# Mutating an antibody against a STAS domain protein

The surface covered by this antibody belongs to a STAS domain-containing protein from Micromonosporaceae. It spans helices, strand residues and connecting loops, mixing arginines and acidic side chains with uncharged patches. All structures and binding outcomes described here were computational predictions, with no assay behind them.

Target: MRTRDDGTIVLQPHGEVGLDAAVELRQTLVHLVRRVRPCRLVVDLAEVTSLDDINAGTLVAIVPVADEHGVAVFLDNSPAGVADLLCACGVPQQRLRPLPA

Starting antibody: VH: DVQLQESGPSLVKPSQTLSLTCSVTGDSITRDYWSWIRKFPGNRLEYMGYVDGDGDTNYNPSLKSRISITRDTSKNQYYLDLNSVTTEDTATYYCANLNRNYWGQGTLVTVSA VL: DIVLTQSPATLSVTPGNSVSLSCRASQSVNNNLHWYQQKSHESPRLLIKYASRSVSGIPSRFSGSGSGTDFTLSINSVETEDFGMYFCQQGQYLPWTFGGGTKLEIK

Predicted structure:
């Protein structure tokens, strides 16, 4: 986890994000959204190779919670298979930002 | 209390650029995303596009290269430019933040020779 | 683009009766479907968010149901202040789209 100069918080998971990461991911996201409340929270998915259904569900669920708390959540740099999964599970398309060219 | 207020000309000639300002008080346009929406005669609503907290934009493909949405964070304002207007662009234009349920009061822009 | 088809286009009702307004999406929008009321010369007023979630300050006689492609706004015991236009709006896919509207009018 890191903080940019503009106050944006960036989480960068990598590799296979499976059941062993599920509790930590959920607790971290809930804490950031409900307590820390940065203007922007970026989950950088550039190094994620797979994302199981539980962790995908966590990312889906955090978006409306963040909206209620004034936190703009972005899911950045998603590999196409991960992006398709997240959108199909209900992540609004405007929250999914592709890798820069 | 958050307020959004549209301003700009109420009459624009065909082929000109329609330019509107949304002035935001009570919240920062560096948060979330900020939209332009228009309502045509006959009650049809069209989502035009947004600028997000990072300054990135997304536009309705139906407006293609005619639309530009920009912002000035120091004034807490964001802007609509719609190029090459025709009489079919006559509508009431709203600035809005749908995520936070903020709406301006709307401004009627008529495109007429 | 996701097409939202609202029916009926006009609904005439006597105050005190209950009504249901339909919104059908051309493909699934999950639960990302919202209902607005708009009276003459006013801005849209959000009634229901995410298909069925209540909005602070909105009378409890307004409720929503549905998911995927078929959505319903219900108004129990319509009051005279409820007459006007009703729109559904989807926020799942860009561009976001609105339905064509249902006009609720006094019978």
């Amino acid at each position: 986890m890191r903080t940019r100069d503009d106050g944006t918080i960036v989480l960068q998971p990598h590799g296979e994000v499976g059941l062993d990461a599920a509790v930590e991911l959920r607790q971290t996201l809930v804490h950031l959204v409900r307590r820390v409340r940065p203007c922007r929270l970026v989950v950088d998915l550039a190094e994620v190779t797979s994302l199981d259904d539980i962790n995908a569900g966590t990312l889906v669920a955090i978006v409306p919670v963040a909206d209620e708390h004034g936190v703009a959540v972005f899911l950045d740099n998603s590999p196409a298979g991960v992006a398709d999964l997240l959108c199909a599970c209900g992540v609004p398309q405007q929250r999914l930002r592709p890798l820069p060219a | 209390d958050v307020q959004l207020q549209e301003s700009g000309p109420s009459l624009v000639k065909p082929s000109q650029t329609l330019s509107l300002t949304c002035s935001v008080t009570g919240d920062s346009i560096t948060r979330d995303y900020w939209s332009w929406i228009r309502k045509f005669p006959g009650n049809r609503l069209e989502y035009m596009g947004y600028v997000d907290g990072d300054g990135d934009t997304n536009y309705n493909p139906s407006l293609k290269s005619r639309i530009s949405i920009t912002r000035d964070t120091s004034k807490n304002q964001y802007y609509l430019d719609l190029n090459s207007v025709t009489t079919e662009d006559t509508a009431t234009y709203y600035c809005a933040n749908l995520n936070r349920n903020y709406w301006g009061q709307g401004t009627l822009v008529t495109v007429s020779a | 683009d996701i097409v939202l088809t609202q029916s009926p286009a006009t609904l005439s009702v006597t105050p005190g009766n209950s009504v249901s307004l339909s919104c059908r999406a051309s493909q699934s929008v999950n639960n990302n479907l919202h209902w607005y009321q708009q009276k003459s010369h006013e801005s849209p007023r959000l009634l229901i968010k995410y298909a069925s979630r209540s909005v602070s300050g909105i009378p409890s006689r307004f409720s929503g149901s549905g998911s995927g492609t078929d959505f319903t706004l219900s108004i129990n015991s319509v009051e005279t202040e409820d007459f006007g236009m009703y729109f559904c709006q989807q926020g799942q896919y860009l561009p976001w789209t609105f339905g064509g509207g249902t006009k609720l009018e006094i019978k």

Numbering runs sequentially along each chain rather than following an antibody scheme. Antibody residues are marked HC (heavy chain) or LC (light chain), and unmarked residues belong to the target. Each round was compared with the best design so far, called the reference.

## Round 1: HC Y33→H + HC D52→E + HC R100→K + LC N32→G

HC Y33, in CDR-H1, rested against R95, while HC D52, in CDR-H2, touched F74 and formed a salt bridge with R97. HC R100 grazed D67 and G70, and LC N32 grazed P92.

Predicted affinity fell sharply, and the variant could not be placed reliably on the target. The acid and base swaps preserved charge but altered reach, which may have mattered, though no single mutation could be blamed.

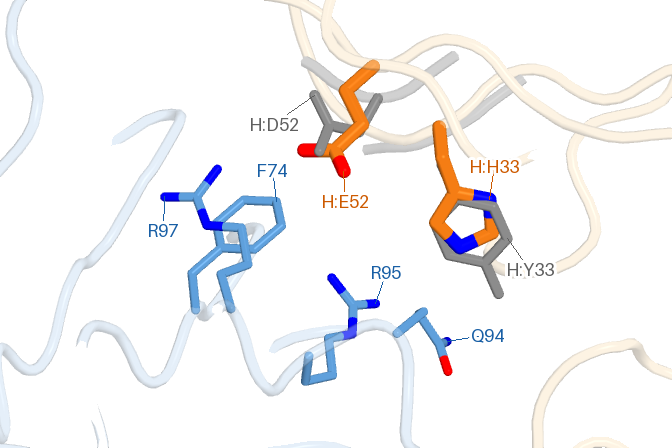
HC Y33→H and HC D52→E overlaid on the reference pose near F74, Q94, R95 and R97, with old side chains gray, new ones orange and target residues blue. Here and below, any dashes link polar atoms that lie close in one sampled model; the text goes by what most predictions agree on, which may be fewer bonds.

## Round 2: HC Y50→N + HC N99→I + HC R100→Y

HC Y50 lay against Q94. In CDR-H3, HC N99 hydrogen-bonded to D67, with HC R100 brushing D67 and G70.

These mutations were predicted to diminish binding greatly, leaving no dependable pose. Isoleucine's side chain cannot hydrogen-bond, so lost pairing with D67 was one possible cause.

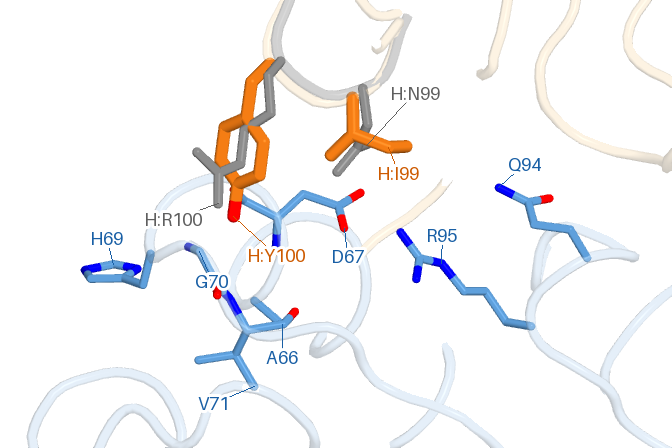
HC R100→Y and HC N99→I overlaid on the reference pose near D67, G70, Q94 and R95.

## Round 3: HC Y33→A

This round removed only the HC Y33 ring that leaned on R95.

Predicted affinity dropped steeply, and no convincing complex emerged. Aromatic rings pack well against arginine, and the starting antibody apparently depended on that support.

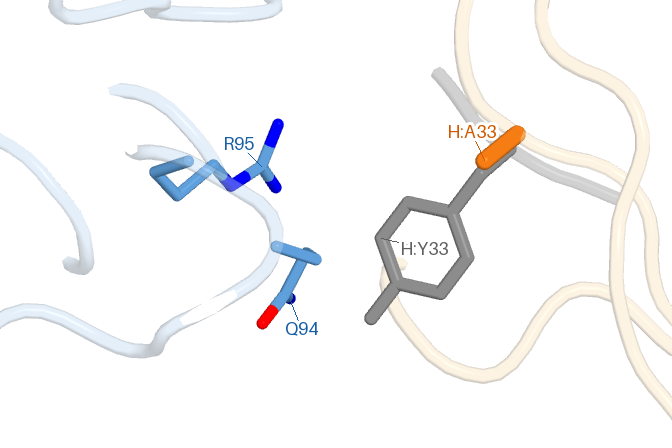
HC Y33→A overlaid on the reference pose beside Q94 and R95.

## Round 4: HC N99→S + LC L94→Y + LC W96→H

HC N99 bonded to D67. In CDR-L3, LC L94 touched Q93 and Q94 and made a backbone hydrogen bond to Q93, while LC W96 pressed against Q94.

The result was a large fall in predicted affinity, with the binding position uncertain. Enlarging one side chain and shrinking another may have spoiled the fit around the two glutamines.

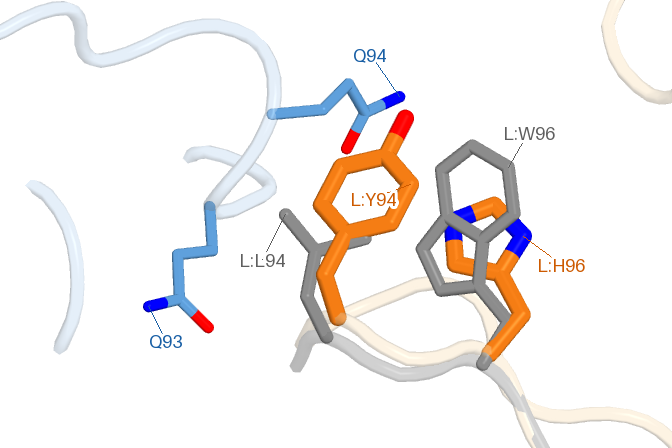
LC L94→Y and LC W96→H overlaid on the reference pose at Q93 and Q94.

## Round 5: HC D56→N

HC D56, in CDR-H2, formed a salt bridge with R97, as did HC D52 and HC D54.

Neutralizing it was predicted to boost binding greatly, and the variant became the reference. HC N56 only skimmed R97, and HC R31 lost its packing on C39, so the contacts did not explain the gain. Perhaps R97 already had enough partners, and the extra carboxylate mostly repelled its acidic neighbors.

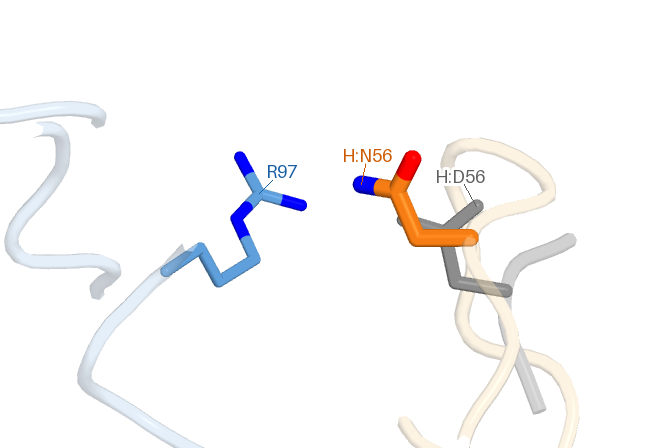
HC D56→N beside R97.

## Round 6: HC R31→F + LC N30→H + LC Q92→L + LC Y93→H

HC R31 hydrogen-bonded to the G70 backbone. LC N30 bonded to the C87 backbone, LC Q92 to those of C87, V91 and Q93, and both touched G90. LC Y93 rested on C87.

Predicted affinity rose, and all four mutations were carried forward. HC F31 settled against D6, C39 and R40. LC H30 covered C89 and G90 and bonded to the A88 backbone. LC L92 retained the G90 contact and the backbone bond with Q93, which LC H93 barely reached. HC N99 also gained a hydrogen bond to Q94. Broader packing may have outweighed the lost polar bonds, but the credit belonged to the set.

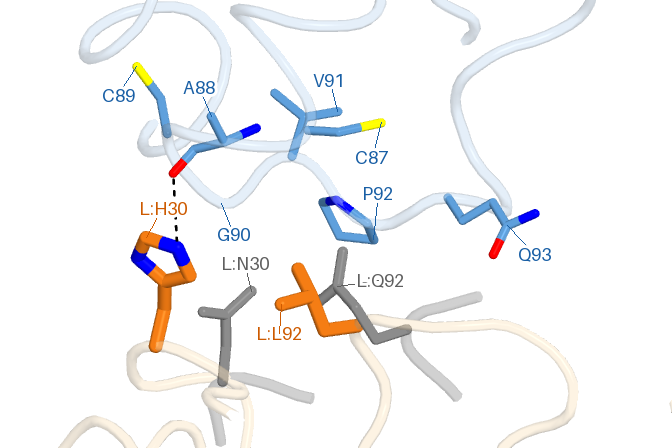
LC Q92→L and LC N30→H along target residues C87 to Q93.

## Round 7: HC Y50→S + LC N32→S + LC K49→F + LC R53→S

HC Y50 packed against Q94, and the framework residue LC K49 formed a salt bridge with E68. LC N32 and LC R53 lightly touched P92 and P64, respectively.

Predicted affinity stayed about level, so the reference stood. HC S50 and LC S53 had no lasting contacts, while LC S32 and LC F49 made only faint ones. A new salt bridge from HC D32 to R95 and a hydrogen bond from LC Y50 to D67 may have offset the losses.

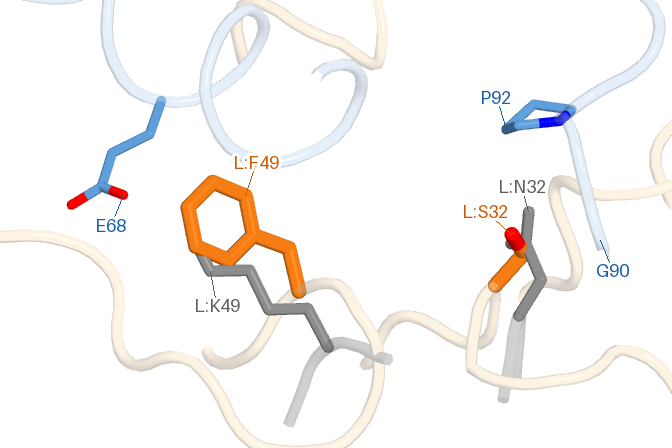
LC K49→F and LC N32→S with E68, G90 and P92.

## Round 8: HC Y33→A + LC N32→Y + LC R53→I

In the reference, HC Y33 contacted F74, Q94 and R95 and bonded to the Q94 backbone. LC N32 remained at the edge of P92, and LC R53 at the edge of P64.

The trio was predicted to boost binding and became the reference. LC Y32 packed against P92, a favorable pairing of aromatic ring and proline. HC A33 still touched Q94, while LC I53 made no stable contact. HC D32 gained a salt bridge with R95, despite nearing the like-charged D67, and HC R100 bonded to the G70 backbone. The alanine that was so costly in round 3 was thus tolerated here, probably because other contacts now supported the complex.

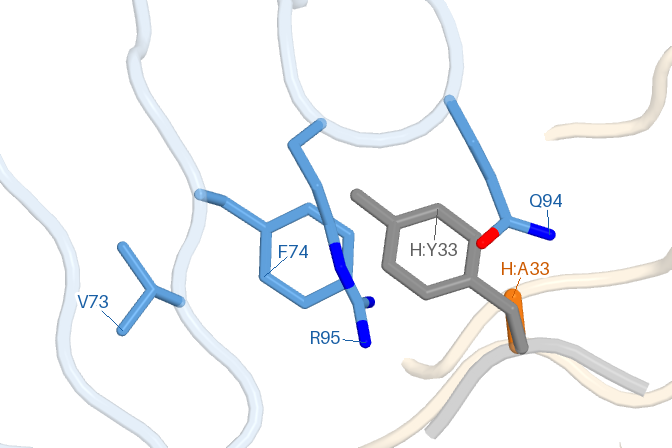
HC Y33→A beside V73, F74, Q94 and R95.

## Round 9: HC F31→Y + HC R100→L + LC H30→N + LC H93→Y

HC F31 lay on D6, C39 and R40, and HC R100 held the G70 backbone. LC H30 covered C89 and G90, and LC H93 now hydrogen-bonded to Q93.

Predicted affinity fell a long way. HC Y31 kept the packing and added a bond to the D6 backbone, but HC L100 disengaged, LC N30 barely met G90, and LC Y93 touched Q93 without bonding. These losses plausibly outweighed the added bond.

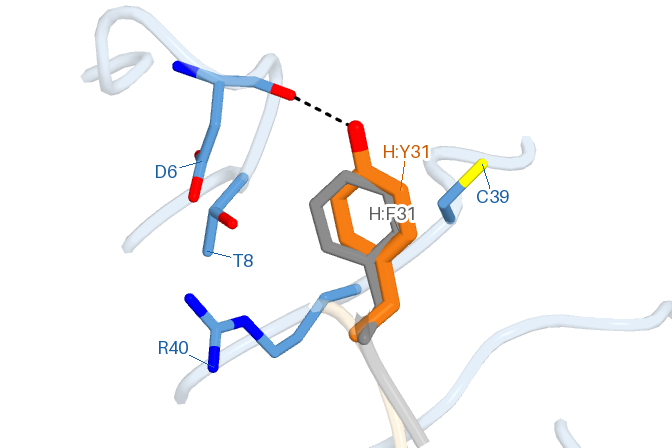
HC F31→Y among D6, T8, C39 and R40.

## Round 10: HC F31→L + HC S35→G + HC N56→Y

HC F31 spanned D6, C39 and R40, whereas HC S35 and HC N56 only brushed Q94 and R97, respectively.

Together, the changes were predicted to diminish binding. HC Y56 packed on R97, but HC L31 reached only C39, HC G35 lost touch, and the HC R100 bond to G70 disappeared. Leucine may have lacked the broad face this patch suited.

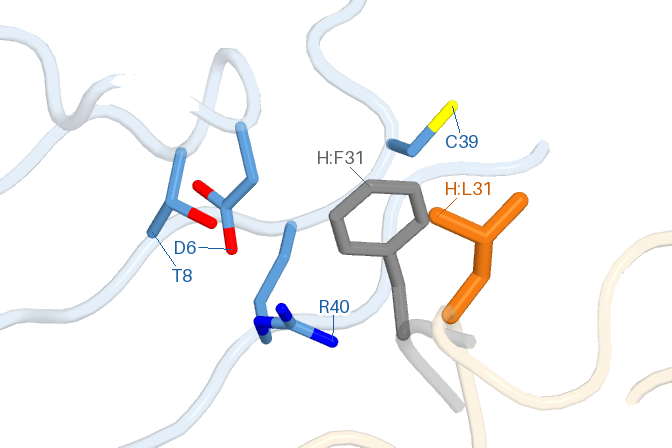
HC F31→L among D6, T8, C39 and R40.

## Round 11: HC F31→Y + HC R100→P + LC L94→I

Alongside HC F31 on its patch and HC R100 at G70, this round altered LC L94, which packed against Q93 and bonded to it through the backbone.

A steep decline in predicted affinity followed. LC I94 preserved those contacts and added Q94, and HC Y31 again bonded to the D6 backbone. However, HC P100 left G70, and HC N99 lost its bond to Q94. Proline cannot donate a hydrogen bond and may also have distorted CDR-H3.

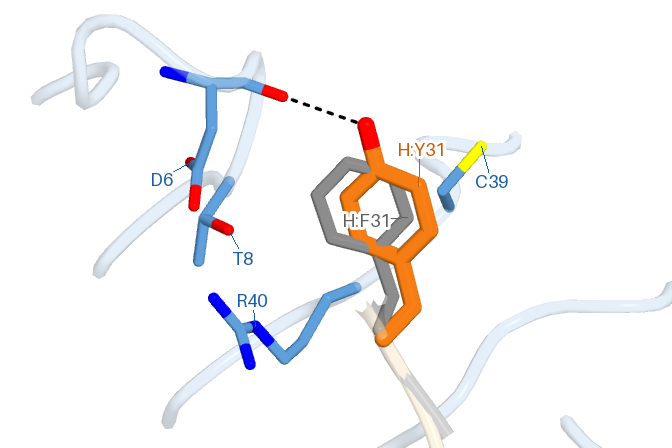
HC F31→Y with D6, T8, C39 and R40.

## Round 12: HC N56→G + LC H30→N + LC Y32→N

HC N56 skimmed R97, while the CDR-L1 rings of LC H30 and LC Y32 covered C89, G90 and P92.

Predicted affinity fell. LC N30 retained only G90, LC N32 scarcely reached P92, and HC G56 made no lasting contact. LC H93 also lost its bond to Q93. Thinner coverage of the target loop was a likely contributor.

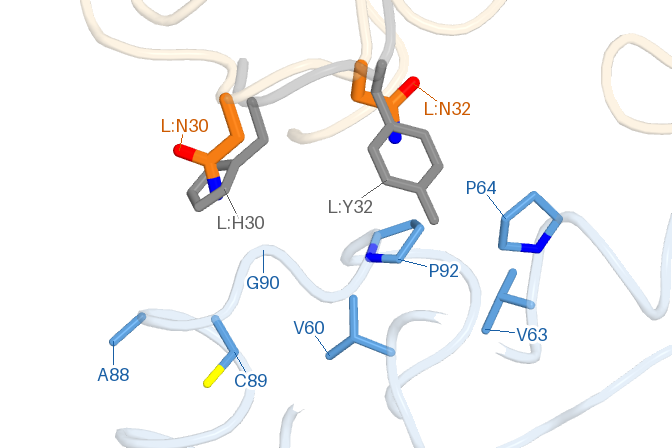
LC H30→N and LC Y32→N near P64, C89, G90 and P92.

## Round 13: HC F31→Y + HC R100→L + LC H93→Y

This repeated round 9 with LC H30 left in place, changing the residues that met D6, C39 and R40 (HC F31), G70 (HC R100) and Q93 (LC H93).

The combination was predicted to diminish binding severely, so the earlier loss had not required LC H30→N. HC Y31 again bonded to D6, HC L100 disengaged, and LC Y93 only grazed Q93. Losing the G70 and Q93 bonds could explain the result, though a cost from HC Y31 remained possible.

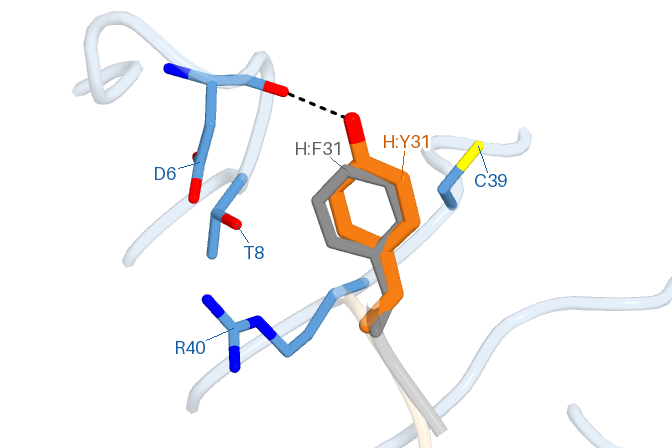
HC F31→Y next to D6, T8, C39 and R40.

## Round 14: HC F31→V + HC D32→Y + HC Y50→V

Next to HC F31 and its patch, HC D32 touched A72 and paired with R95 while sitting near D67. HC Y50 rested on Q94.

Predicted affinity plunged. HC Y32 kept A72 and bonded to the G70 backbone but gave up the salt bridge. HC V31 touched only C39, and HC V50 hardly reached Q94. Relieving repulsion from D67 apparently could not repay these losses.

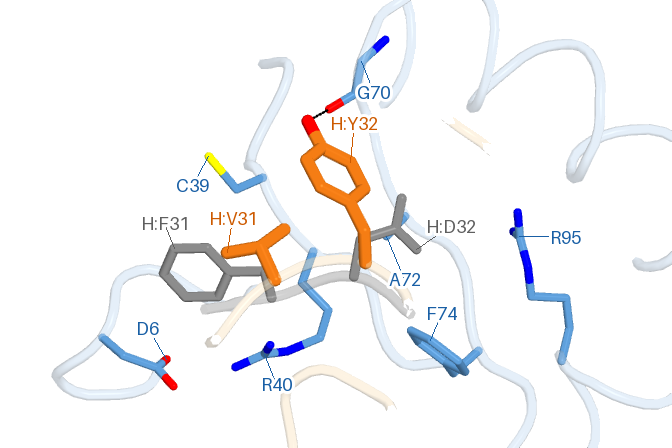
HC F31→V and HC D32→Y near C39, R40, G70, A72 and R95.

## Round 15: HC Y50→H + HC N99→D + HC R100→M + LC L94→Y

HC Y50 contacted Q94, and HC N99 bonded to Q94 while touching D67. HC R100 held G70, and LC L94 held Q93.

The set was predicted to diminish binding, and the antibody shifted on the target. HC D99 kept the Q94 bond and paired with R95, but placed a negative charge near D67. HC M100 lost contact, LC Y94 moved onto L99, and HC H50 grazed that leucine. The new salt bridge seemingly did not make up for releasing G70 and Q93.

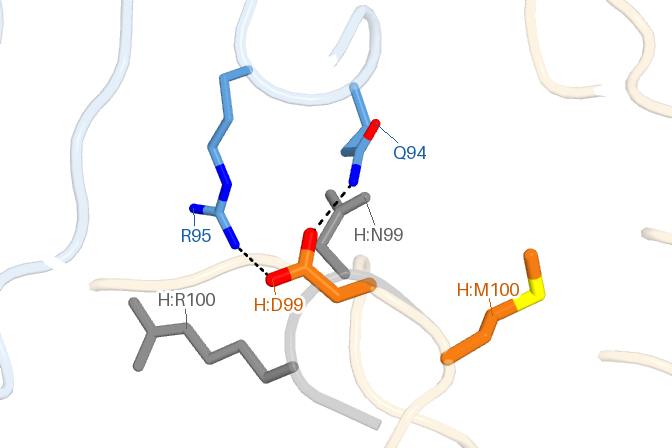
HC N99→D and HC R100→M near Q94 and R95, with the reference antibody overlaid on the new pose.

## Round 16: HC D32→I + HC Y50→D + LC Y32→V

HC D32 engaged R95 and A72, HC Y50 lay against Q94, and LC Y32 covered P92.

Predicted affinity fell heavily, and no trustworthy pose remained. Removing a salt bridge and two aromatic rings at once probably stripped away too much support.

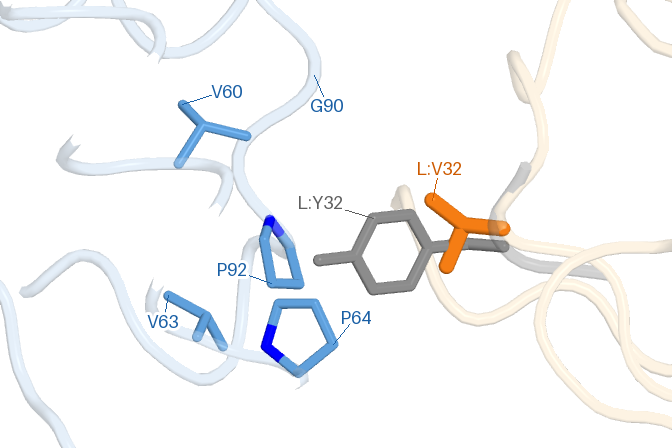
LC Y32→V overlaid on the reference pose near P64, G90 and P92.

## The resulting design

The round 8 design was the best overall, with a confidently modelled interface and much higher predicted affinity than the start. It carried HC R31→F + HC Y33→A + HC D56→N + LC N30→H + LC N32→Y + LC R53→I + LC Q92→L + LC Y93→H.

Final antibody: VH: DVQLQESGPSLVKPSQTLSLTCSVTGDSITFDAWSWIRKFPGNRLEYMGYVDGDGNTNYNPSLKSRISITRDTSKNQYYLDLNSVTTEDTATYYCANLNRNYWGQGTLVTVSA VL: DIVLTQSPATLSVTPGNSVSLSCRASQSVHNYLHWYQQKSHESPRLLIKYASISVSGIPSRFSGSGSGTDFTLSINSVETEDFGMYFCQQGLHLPWTFGGGTKLEIK

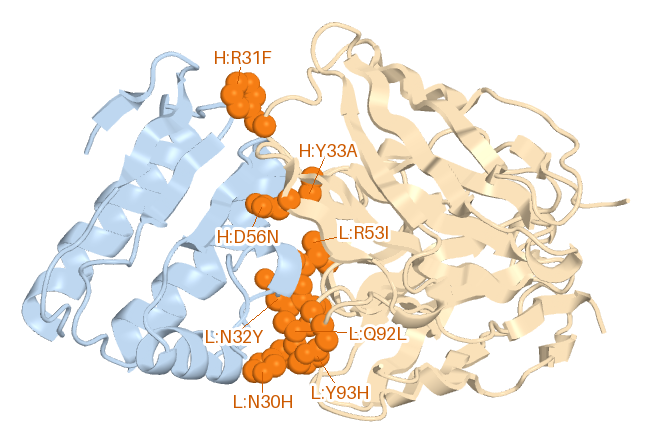
The whole final complex, with the target pale blue, the antibody pale orange and side chains that differ from the start as orange spheres.

## What this target wants from a binder

The predictions favored acids placed selectively against the target's arginines: HC D32 at R95, HC D52 at R97, and HC D54 at R40 and R97. Neutral asparagine was preferred to another acid at HC 56, the only gain traced to a single mutation.

They also favored rings on the flanking patches, with HC F31 against D6, C39 and R40, and LC H30 and LC Y32 over C89, G90 and P92. Between them, Q93 was held by LC H93 and the backbones of LC L92 and LC L94. Q94 took a hydrogen bond from HC N99 and packing from HC A33, HC Y50 and LC W96, while HC R100 supplied a long hydrogen-bond donor for the G70 backbone.

Every variant that replaced HC F31, HC D32, HC N99, HC R100 or LC L94 lost predicted affinity, although none of those changes was tested alone. The predictions therefore argued against disturbing these positions, shrinking the CDR-L1 rings or crowding R97 with acids. Small alanine at HC 33 was favored only as part of a design with other supporting mutations.